# Tuning an antibody interface against a nucleotidyltransferase domain

The target is a polymerase beta nucleotidyltransferase domain-containing protein.

Target sequence: MKDDLRREIESALREENFTLVKIILFGSRARGNHTSESDWDILIVVKEQLSPVKKRDIWLKIYRALHRKFPGNSFDIIIKSEQEFESEKSVVNTISSEAMKEGILL

Starting antibody Fv, numbered sequentially along each chain: VH: EVQLVESGGDLVKPGGSLKLSCAASGFTFRDYYMSWVRQTPDKRLEWVATIYKGSNVGYYPDTVKGRFTISRDNAKNTLYLQMSSLKSEDTAMYYCTRSTYLKSPGSKQFSYWGQGTSVTVSS VL: NIMMTQSPSSLAVSAGEKVTMNCKSSQSLPDFGPGKQPLAWYQQKPGQSPKLLIYWVSSRYSGVPDRFTGSGSGTDFTLTISSVQTEDLAVYYCHQFDPNFLFTFGGGTKLEIK

The two are predicted to dock like this:
Amino acid sequence: MKDDLRREIESALREENFTLVKIILFGSRARGNHTSESDWDILIVVKEQLSPVKKRDIWLKIYRALHRKFPGNSFDIIIKSEQEFESEKSVVNTISSEAMKEGILL
Amino acid sequence: EVQLVESGGDLVKPGGSLKLSCAASGFTFRDYYMSWVRQTPDKRLEWVATIYKGSNVGYYPDTVKGRFTISRDNAKNTLYLQMSSLKSEDTAMYYCTRSTYLKSPGSKQFSYWGQGTSVTVSS
Amino acid sequence: NIMMTQSPSSLAVSAGEKVTMNCKSSQSLPDFGPGKQPLAWYQQKPGQSPKLLIYWVSSRYSGVPDRFTGSGSGTDFTLTISSVQTEDLAVYYCHQFDPNFLFTFGGGTKLEIK
């Protein structure tokens, strides 16, 4: 399933001319204390700067792709530019820092 | 049973500060997004802030950004709203809500609300 | 920002009558699948907190009677009460949510029973 997640996300990003930097699974599924009902908490880092409109559009494309491929799963998808990720990953109480602390690279 | 109990509402002067609390029970608090929604005297509902699950990362509308800070203490199952530079238009009943932000078909936004705590900003 | 406009602002009907109230968004809401747009309805009875009534346009929340029906798409959404009961006296709010964490509510429709 993790390899299929990466493929779907990478494909959606490529179609929109975004450059995938990394995908980080975090939260309970990365910690290993999840249930079958637990969210897939996914941080997607792309090279390009993101306007709010572009972020919404690619978010929707990825959401649709994952829902179609993996029905019955719940995804919490967060998209950040590389610049945002690098500036935040060492700042306490950010999504990027939580992903760095407990995340699994996909 | 899910319960949300707000407290800390008060009468304050313009420019003042106030911290609201919301005690949560009946669910695994750290696994949920939480929000504050306010109801002004004319009965309009306004979203005020949302906090990510398991973190203190908050999101705000422009009307309160820079003045309000949402936070949580997962060990105490408590949500907070720190308000500063208060204005008369901040007068409202403040509700604590359990929320989910766009996860999957079937996700329910603001499915549980507390009873509210009243904030009045007046000279 | 997506603005939500509700109409009418108030109405009064007799028990047993059909009621229709409208909610219009300033932009088309995103489609997450067949009939799945991020639009909800809340009911607030006098002296109470709002309660979730309808989510994802047409899905009734647990315990909501069959007389409540949500419908619509794009920018135009409707809440219908097929046979109004006296306990339905409330203000009804529509609400939209999107992936940029921008939540907005309509101004409400006050339903009174004659």
């Amino acid at each position: 399933m993790k390899d299929d997640l990466r493929r779907e996300i990478e494909s959606a990003l490529r179609e929109e001319n975004f450059t995938l930097v990394k995908i980080i699974l975090f939260g309970s599924r990365a910690r290993g204390n999840h249930t079958s009902e637990s969210d897939w908490d996914i941080l997607i880092v792309v090279k390009e700067q993101l306007s709010p409109v572009k972020k919404r559009d690619i978010w929707l494309k990825i959401y649709r792709a994952l829902h179609r491929k993996f029905p019955g799963n719940s995804f919490d998808i967060i998209i950040k530019s590389e610049q945002e990720f690098e500036s935040e990953k060492s700042v306490v109480n950010t999504i990027s820092s939580e992903a760095m602390k407990e995340g699994i690279l996909l | 049973e899910v319960q949300l109990v707000e407290s800390g509402g008060d009468l304050v002067k313009p420019g003042g500060s106030l911290k609201l609390s919301c005690a949560a029970s009946g669910f695994t608090f750290r696994d949920y997004y939480m929000s504050w929604v306010r109801q002004t005297p004319d009965k309009r509902l306004e979203w005020v802030a949302t906090i990510y699950k398991g973190s203190n990362v908050g999101y705000y509308p422009d009307t309160v950004k820079g003045r309000f800070t949402i936070s949580r203490d997962n060990a105490k199952n408590t949500l907070y709203l720190q308000m500063s530079s208060l204005k008369s238009e901040d007068t409202a009943m403040y509700y604590c809500t359990r929320s989910t932000y766009l996860k999957s078909p079937g996700s329910k936004q603001f499915s549980y609300w507390g009873q509210g705590t009243s904030v009045t900003v007046s000279s | 920002n997506i603005m939500m406009t509700q109409s009418p602002s108030s109405l009064a009907v007799s028990a047993g009558e059909k009621v229709t109230m409208n909610c219009k968004s300033s932009q088309s809401l995103p489609d997450f699948g067949p009939g799945k747009q991020p639009l909800a309805w809340y009911q607030q009875k006098p002296g109470q907190s709002p309660k979730l009534l309808i989510y994802w346009v047409s899905s009734r929340y647990s315990g909501v009677p069959d007389r409540f029906t949500g419908s619509g798409s794009g920018t135009d959404f409707t809440l219908t009460i097929s046979s109004v009961q006296t306990e339905d006296l409330a203000v009804y709010y529509c609400h939209q949510f999107d992936p940029n964490f921008l939540f907005t509510f309509g101004g409400g429709t006050k339903l009174e029973i004659k």

All structures and binding outcomes here are computed predictions, not measurements.

## The light chain loops and the target's Trp59 helix

Step 1 makes heavy Arg30Thr + light Pro99Phe in the starting design. The direction of predicted binding is upward. Heavy Arg30, in CDR-H1, sits close to another positive charge, target Arg31, whereas the neutral threonine has no lasting contact. Light Pro99, in CDR-L3, has no regular partner, but phenylalanine there lies against target Lys55, Arg56 and Trp59.

Elsewhere, heavy Ser104 gains a backbone hydrogen bond to target Ser74, heavy Tyr52 leaves target Ile78, and heavy Lys103 loses its salt bridge to target Asp39. Less repulsion and more packing could both help, and this step cannot separate them. The variant becomes the reference, the best design so far, on which further substitutions are made and judged.

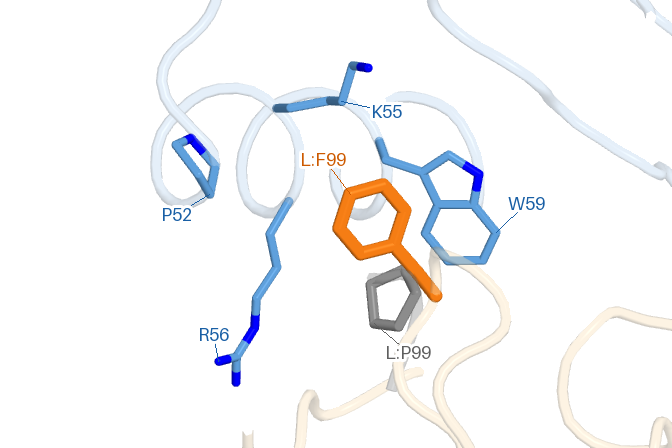
Light Pro99Phe, with the old side chain in gray, the new one in orange, and target Lys55, Arg56 and Trp59 in blue. These views use one predicted model apiece and draw its polar contacts as dashes; the description keeps to bonds found in a majority of the models.

In step 2, introduce light Phe32Tyr and what you get is an improvement in predicted binding. Either ring at this CDR-L1 position rests on target Trp59, Leu60 and Tyr63, and the backbone bond from heavy Ser104 to target Ser74 disappears. The added hydroxyl may suit a partly exposed site, but the contacts do not explain the gain. Light Tyr32 joins the reference.

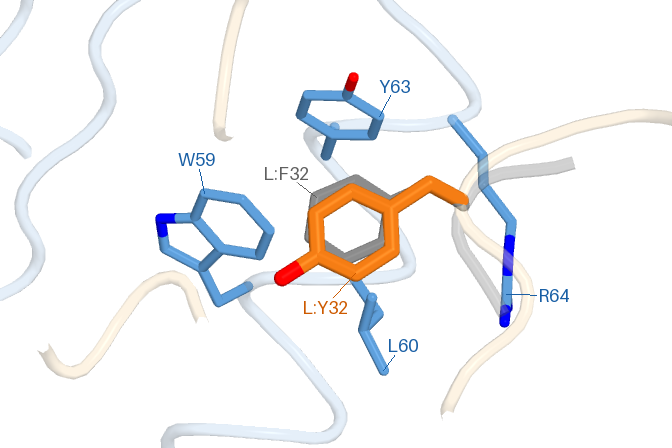
Light Phe32Tyr beside target Trp59, Leu60, Tyr63 and Arg64.

## Heavy CDR-H2 and the surface around target Ile95

In step 3, following heavy Val57Thr + light Tyr32Ala, predicted affinity decreases sharply from the reference. Heavy Val57 normally nestles against target Asn93, Thr94 and Ile95, while light Tyr32 covers the Trp59 helix. The variant has no reliable placement on the target, so its contacts are unknown. Putting a hydroxyl in a packed site or removing the ring could each be responsible. Neither substitution is kept.

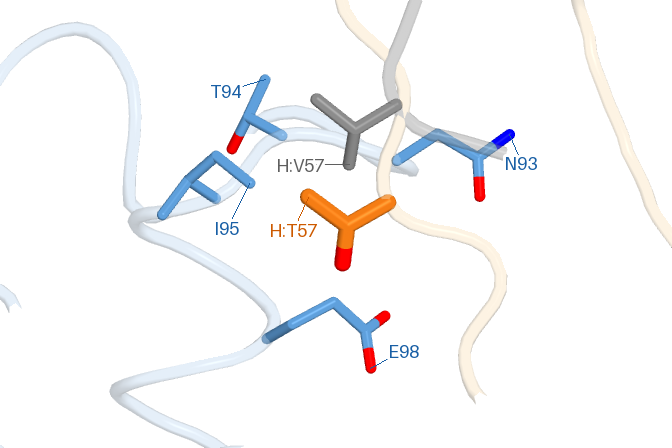
Heavy Val57Thr beside target Asn93, Thr94, Ile95 and Glu98.

If heavy Val57Phe + heavy Leu102Phe is introduced, as in step 4, binding is expected to weaken greatly. In the reference, the compact valine meets target Asn93 through Ile95, and heavy Leu102 of CDR-H3 touches target Glu37. No convincing complex emerges with the phenylalanines, perhaps because one or both are too bulky. The reference stands.

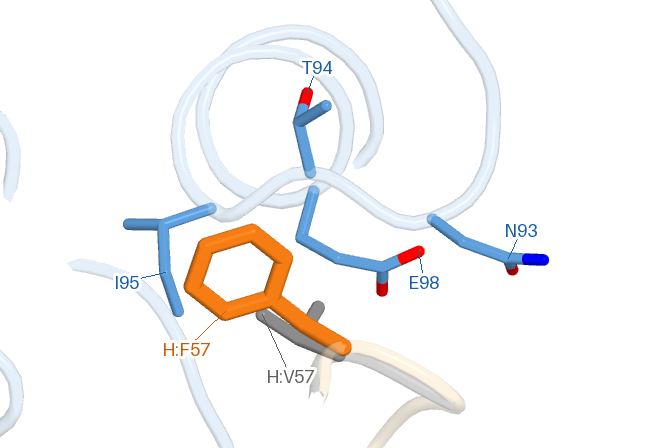
Heavy Val57Phe, laid onto the earlier design's pose, near target Asn93, Thr94 and Ile95.

Step 5 tries heavy Tyr52Leu + heavy Gly106Leu. In predicted binding, this variant is severely impaired. Heavy Tyr52 presses against target Phe26 and Ile95 and hydrogen bonds to target Asp41, a bond that a leucine side chain cannot make. Heavy Gly106, in CDR-H3, only grazes target Tyr63 and Phe75. Without a dependable structure for the variant, the lost bond and the added bulk are both plausible causes, and the pair is dropped.

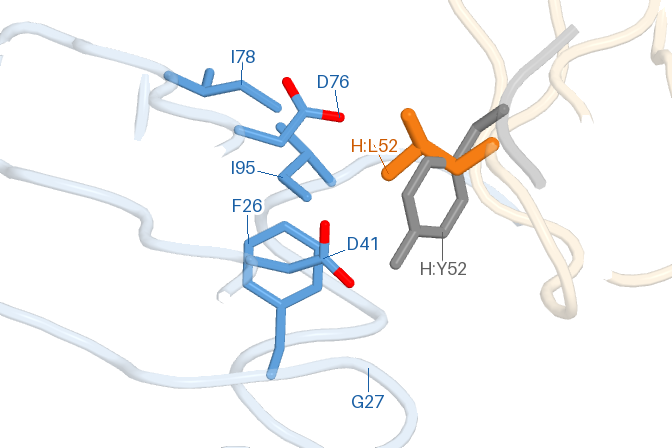
Heavy Tyr52Leu among target Phe26, Asp41, Asp76 and Ile95.

## Charged residues facing the heavy chain

After heavy Thr30Arg in step 6, the antibody is predicted to bind more loosely. Threonine has no persistent contact here, and restoring arginine brings a positive charge back beside target Arg31. This reversal isolates part of step 1 and suggests that removing a repulsion helps even when no new contact forms. Heavy Thr30 stays.

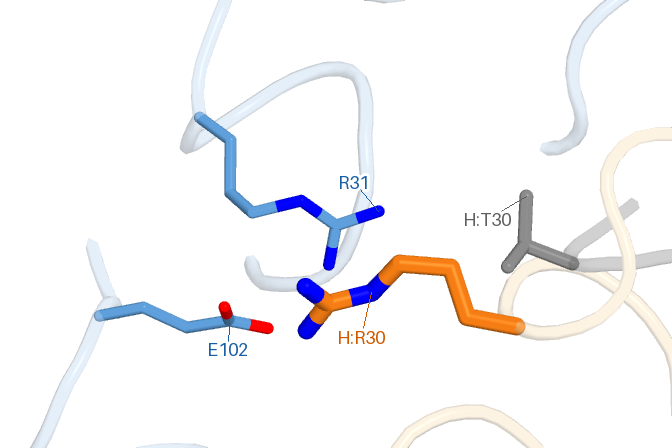
Heavy Thr30Arg with target Arg31 and Glu102.

Step 7 pairs heavy Lys53Ser + heavy Asn56Lys, both in CDR-H2. The direction of predicted binding is steeply downward. Heavy Lys53 forms salt bridges with target Asp39, Asp41 and Asp76, while heavy Asn56 merely brushes target Asn93. The variant cannot be placed with any certainty. A likely reading is that serine leaves the aspartates without their charged partner and that a lysine farther along the loop cannot stand in, although neither substitution is tested alone. The reference is unchanged.

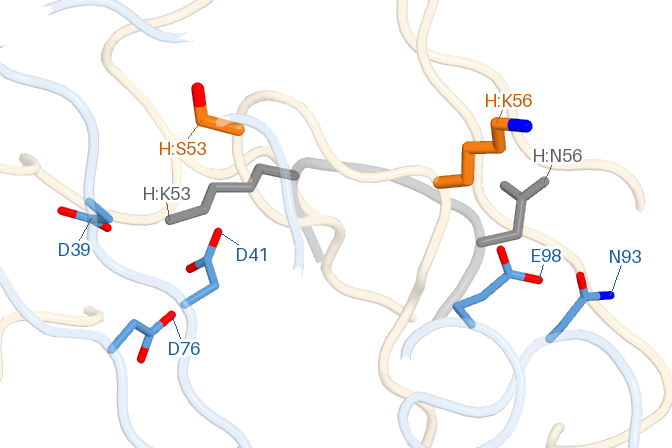
Heavy Lys53Ser + heavy Asn56Lys with target Asp39, Asp41, Asp76 and Asn93.

## The heavy chain loops around the target's Asp76 strand

In step 8, introduce heavy Gly106Tyr and you get a large decline in predicted binding. Where glycine hardly reaches the target, tyrosine lies against target Trp59, Tyr63 and Asp76 and hydrogen bonds to the backbone of target Ile77. These added contacts do not explain the loss. The loop may need glycine's small size or its unusual backbone angles. Glycine is retained.

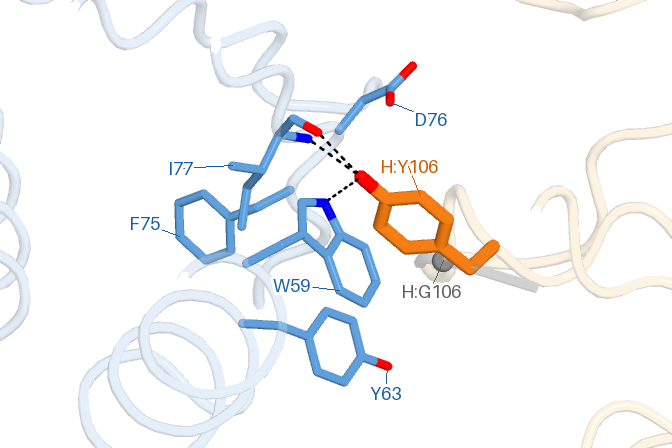
Heavy Gly106Tyr among target Trp59, Tyr63, Asp76 and Ile77.

In step 9, modelled affinity following heavy Tyr52Met + light Ser28Tyr falls far below that of the reference. Methionine is hydrophobic enough for target Phe26 and Ile95 but cannot donate tyrosine's hydrogen bond to target Asp41. Light Ser28, in CDR-L1, has no stable contact to lose. That points toward the heavy substitution, but with no trustworthy complex, harm from the new light tyrosine cannot be excluded. Both are discarded.

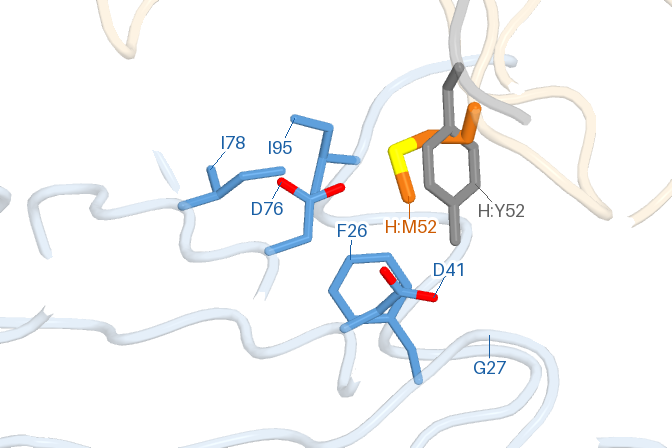
Heavy Tyr52Met near target Phe26, Asp41, Asp76 and Ile95.

If heavy Tyr33Ala + heavy Ser55Ala is introduced, as in step 10, binding is predicted to become much weaker. Heavy Tyr33, in CDR-H1, leans on target Asp76 and hydrogen bonds to it, and heavy Ser55, in CDR-H2, touches target Glu98. The alanines remove hydroxyls that face acidic residues, which may be why no clear binding mode appears. Their separate costs are unknown, and neither is carried forward.

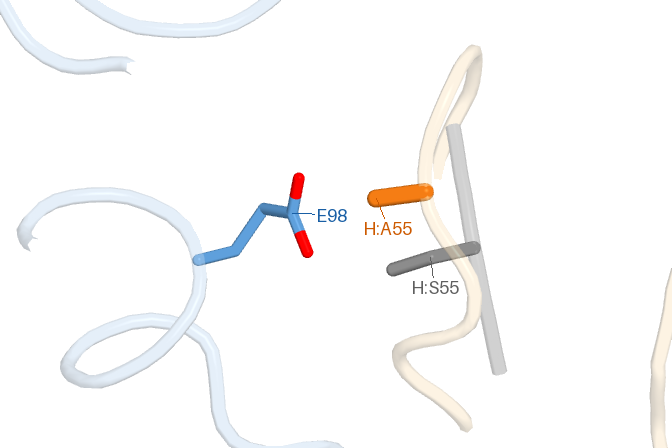
Heavy Ser55Ala next to target Glu98.

Step 11 tests heavy Gly106Leu alone, and computed binding is strongly impaired. Leucine replaces glycine's glancing contact with packing against target Trp59 and Tyr63. Heavy Pro105 now reaches target Asp76, but light Tyr32 loses target Tyr63 and heavy Ser55 loses target Glu98. As with tyrosine, a large side chain seems to disturb the surrounding fit, so glycine stays. This substitution could by itself account for step 5, leaving the effect of heavy Tyr52Leu unresolved.

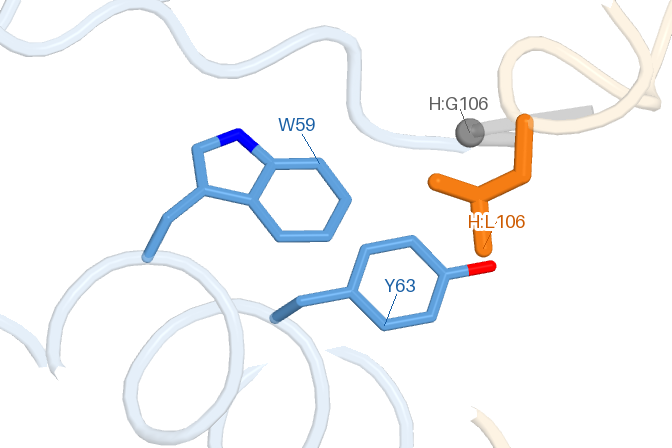
Heavy Gly106Leu beside target Trp59 and Tyr63.

After heavy Tyr52Ala + heavy Tyr59Arg in step 12, the antibody is expected to bind far more loosely. Alanine is probably too short to reproduce heavy Tyr52's contacts with target Phe26, Ile95 and Asp41. Heavy Tyr59, also in CDR-H2, only skims target Ile95, and arginine could bring a charge near that nonpolar residue. No credible bound structure is available to distinguish these explanations. The reference holds.

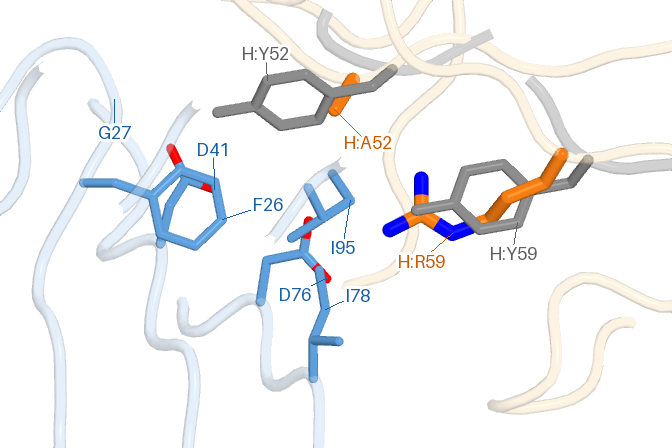
Heavy Tyr52Ala + heavy Tyr59Arg with target Phe26, Asp41, Asp76 and Ile95.

## The target's helix face and aspartate cluster

Step 13 makes light Phe99Gln. The direction of predicted binding is downward. Glutamine touches target Arg56 and Trp59, as phenylalanine does. In addition, heavy Tyr101 meets target Asp76, and heavy Lys103 gains contact with target Trp59 and a backbone hydrogen bond to target Tyr63. The contacts alone give no reason for a loss, but an aromatic ring plausibly suits the flat faces of arginine and tryptophan better than a polar amide. Light Phe99 remains.

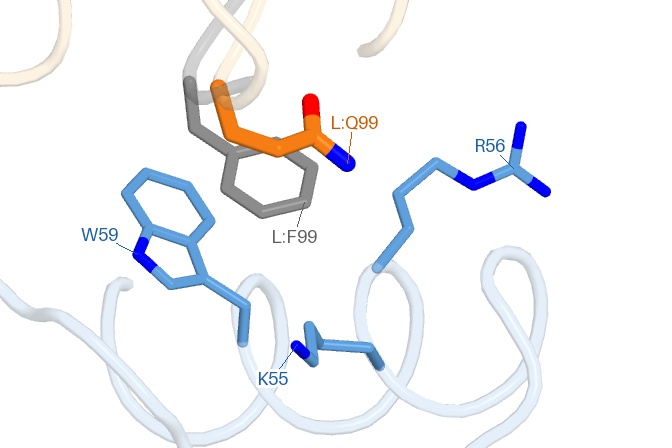
Light Phe99Gln beside target Lys55, Arg56 and Trp59.

In step 14, introduce heavy Tyr52Arg + heavy Phe110Glu and the result is a large improvement in predicted binding. Arginine preserves the packing against target Phe26 and Ile95 and replaces tyrosine's hydrogen bond with salt bridges to target Asp41 and Asp76. Heavy position 110, in CDR-H3, has no sustained target contact before or after.

Meanwhile, heavy Lys103 gains backbone hydrogen bonds to target His67 and Ser74, and heavy Ser55 loses its packing against target Glu98. Arginine's long stem and positive tip offer the likeliest explanation, though an indirect contribution from the glutamate is possible. Both substitutions enter the reference.

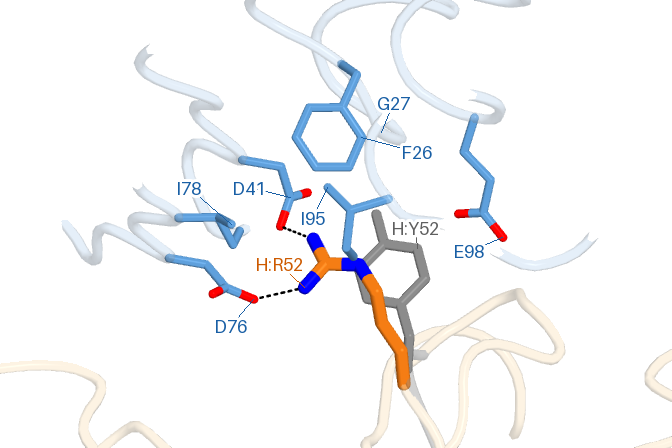
Heavy Tyr52Arg among target Phe26, Asp41, Asp76 and Ile95.

## The whole interface

The best design overall comes from step 14 and is predicted to bind far better than the start. It carries heavy Arg30Thr + Tyr52Arg + Phe110Glu and light Phe32Tyr + Pro99Phe.

Final sequence: VH: EVQLVESGGDLVKPGGSLKLSCAASGFTFTDYYMSWVRQTPDKRLEWVATIRKGSNVGYYPDTVKGRFTISRDNAKNTLYLQMSSLKSEDTAMYYCTRSTYLKSPGSKQESYWGQGTSVTVSS VL: NIMMTQSPSSLAVSAGEKVTMNCKSSQSLPDYGPGKQPLAWYQQKPGQSPKLLIYWVSSRYSGVPDRFTGSGSGTDFTLTISSVQTEDLAVYYCHQFDFNFLFTFGGGTKLEIK

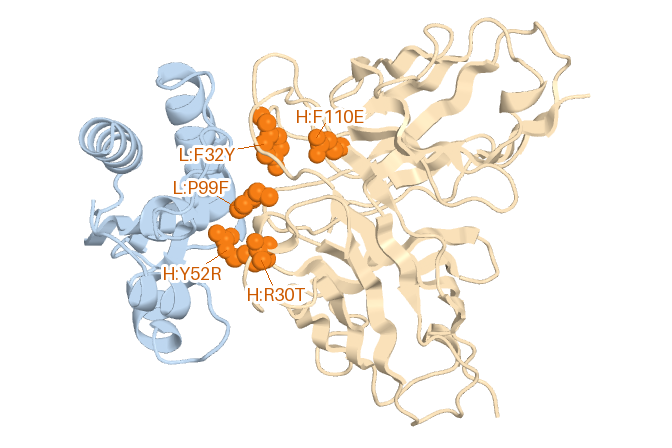
The whole final complex, with the target in pale blue, the antibody in pale orange, and side chains that differ from the start as orange spheres.

The predictions favor positive charges and hydrogen bond donors facing target Asp39, Asp41 and Asp76. Heavy Arg52, Lys53 and Lys103 supply the salt bridges, and heavy Tyr33 and Tyr101 add hydrogen bonds. Heavy position 52 appears best served by a side chain that also packs against target Phe26 and Ile95. Nearby, compact heavy Val57 fits target Asn93 through Ile95, and heavy Ser55 hydrogen bonds to target Glu98.

On the target helix, the predictions favor aromatic rings: light Tyr32 over target Trp59, Leu60 and Tyr63, and light Phe99 against target Arg56 and Trp59. Light Pro30 and Asp31 and heavy Ser104 and Pro105 extend that coverage.

The clearest things to avoid are arginine at heavy position 30, beside target Arg31, a bulky replacement for heavy Gly106, and glutamine in place of light Phe99. Removing the polar groups that face the aspartates also looks costly, although that evidence comes only from paired substitutions.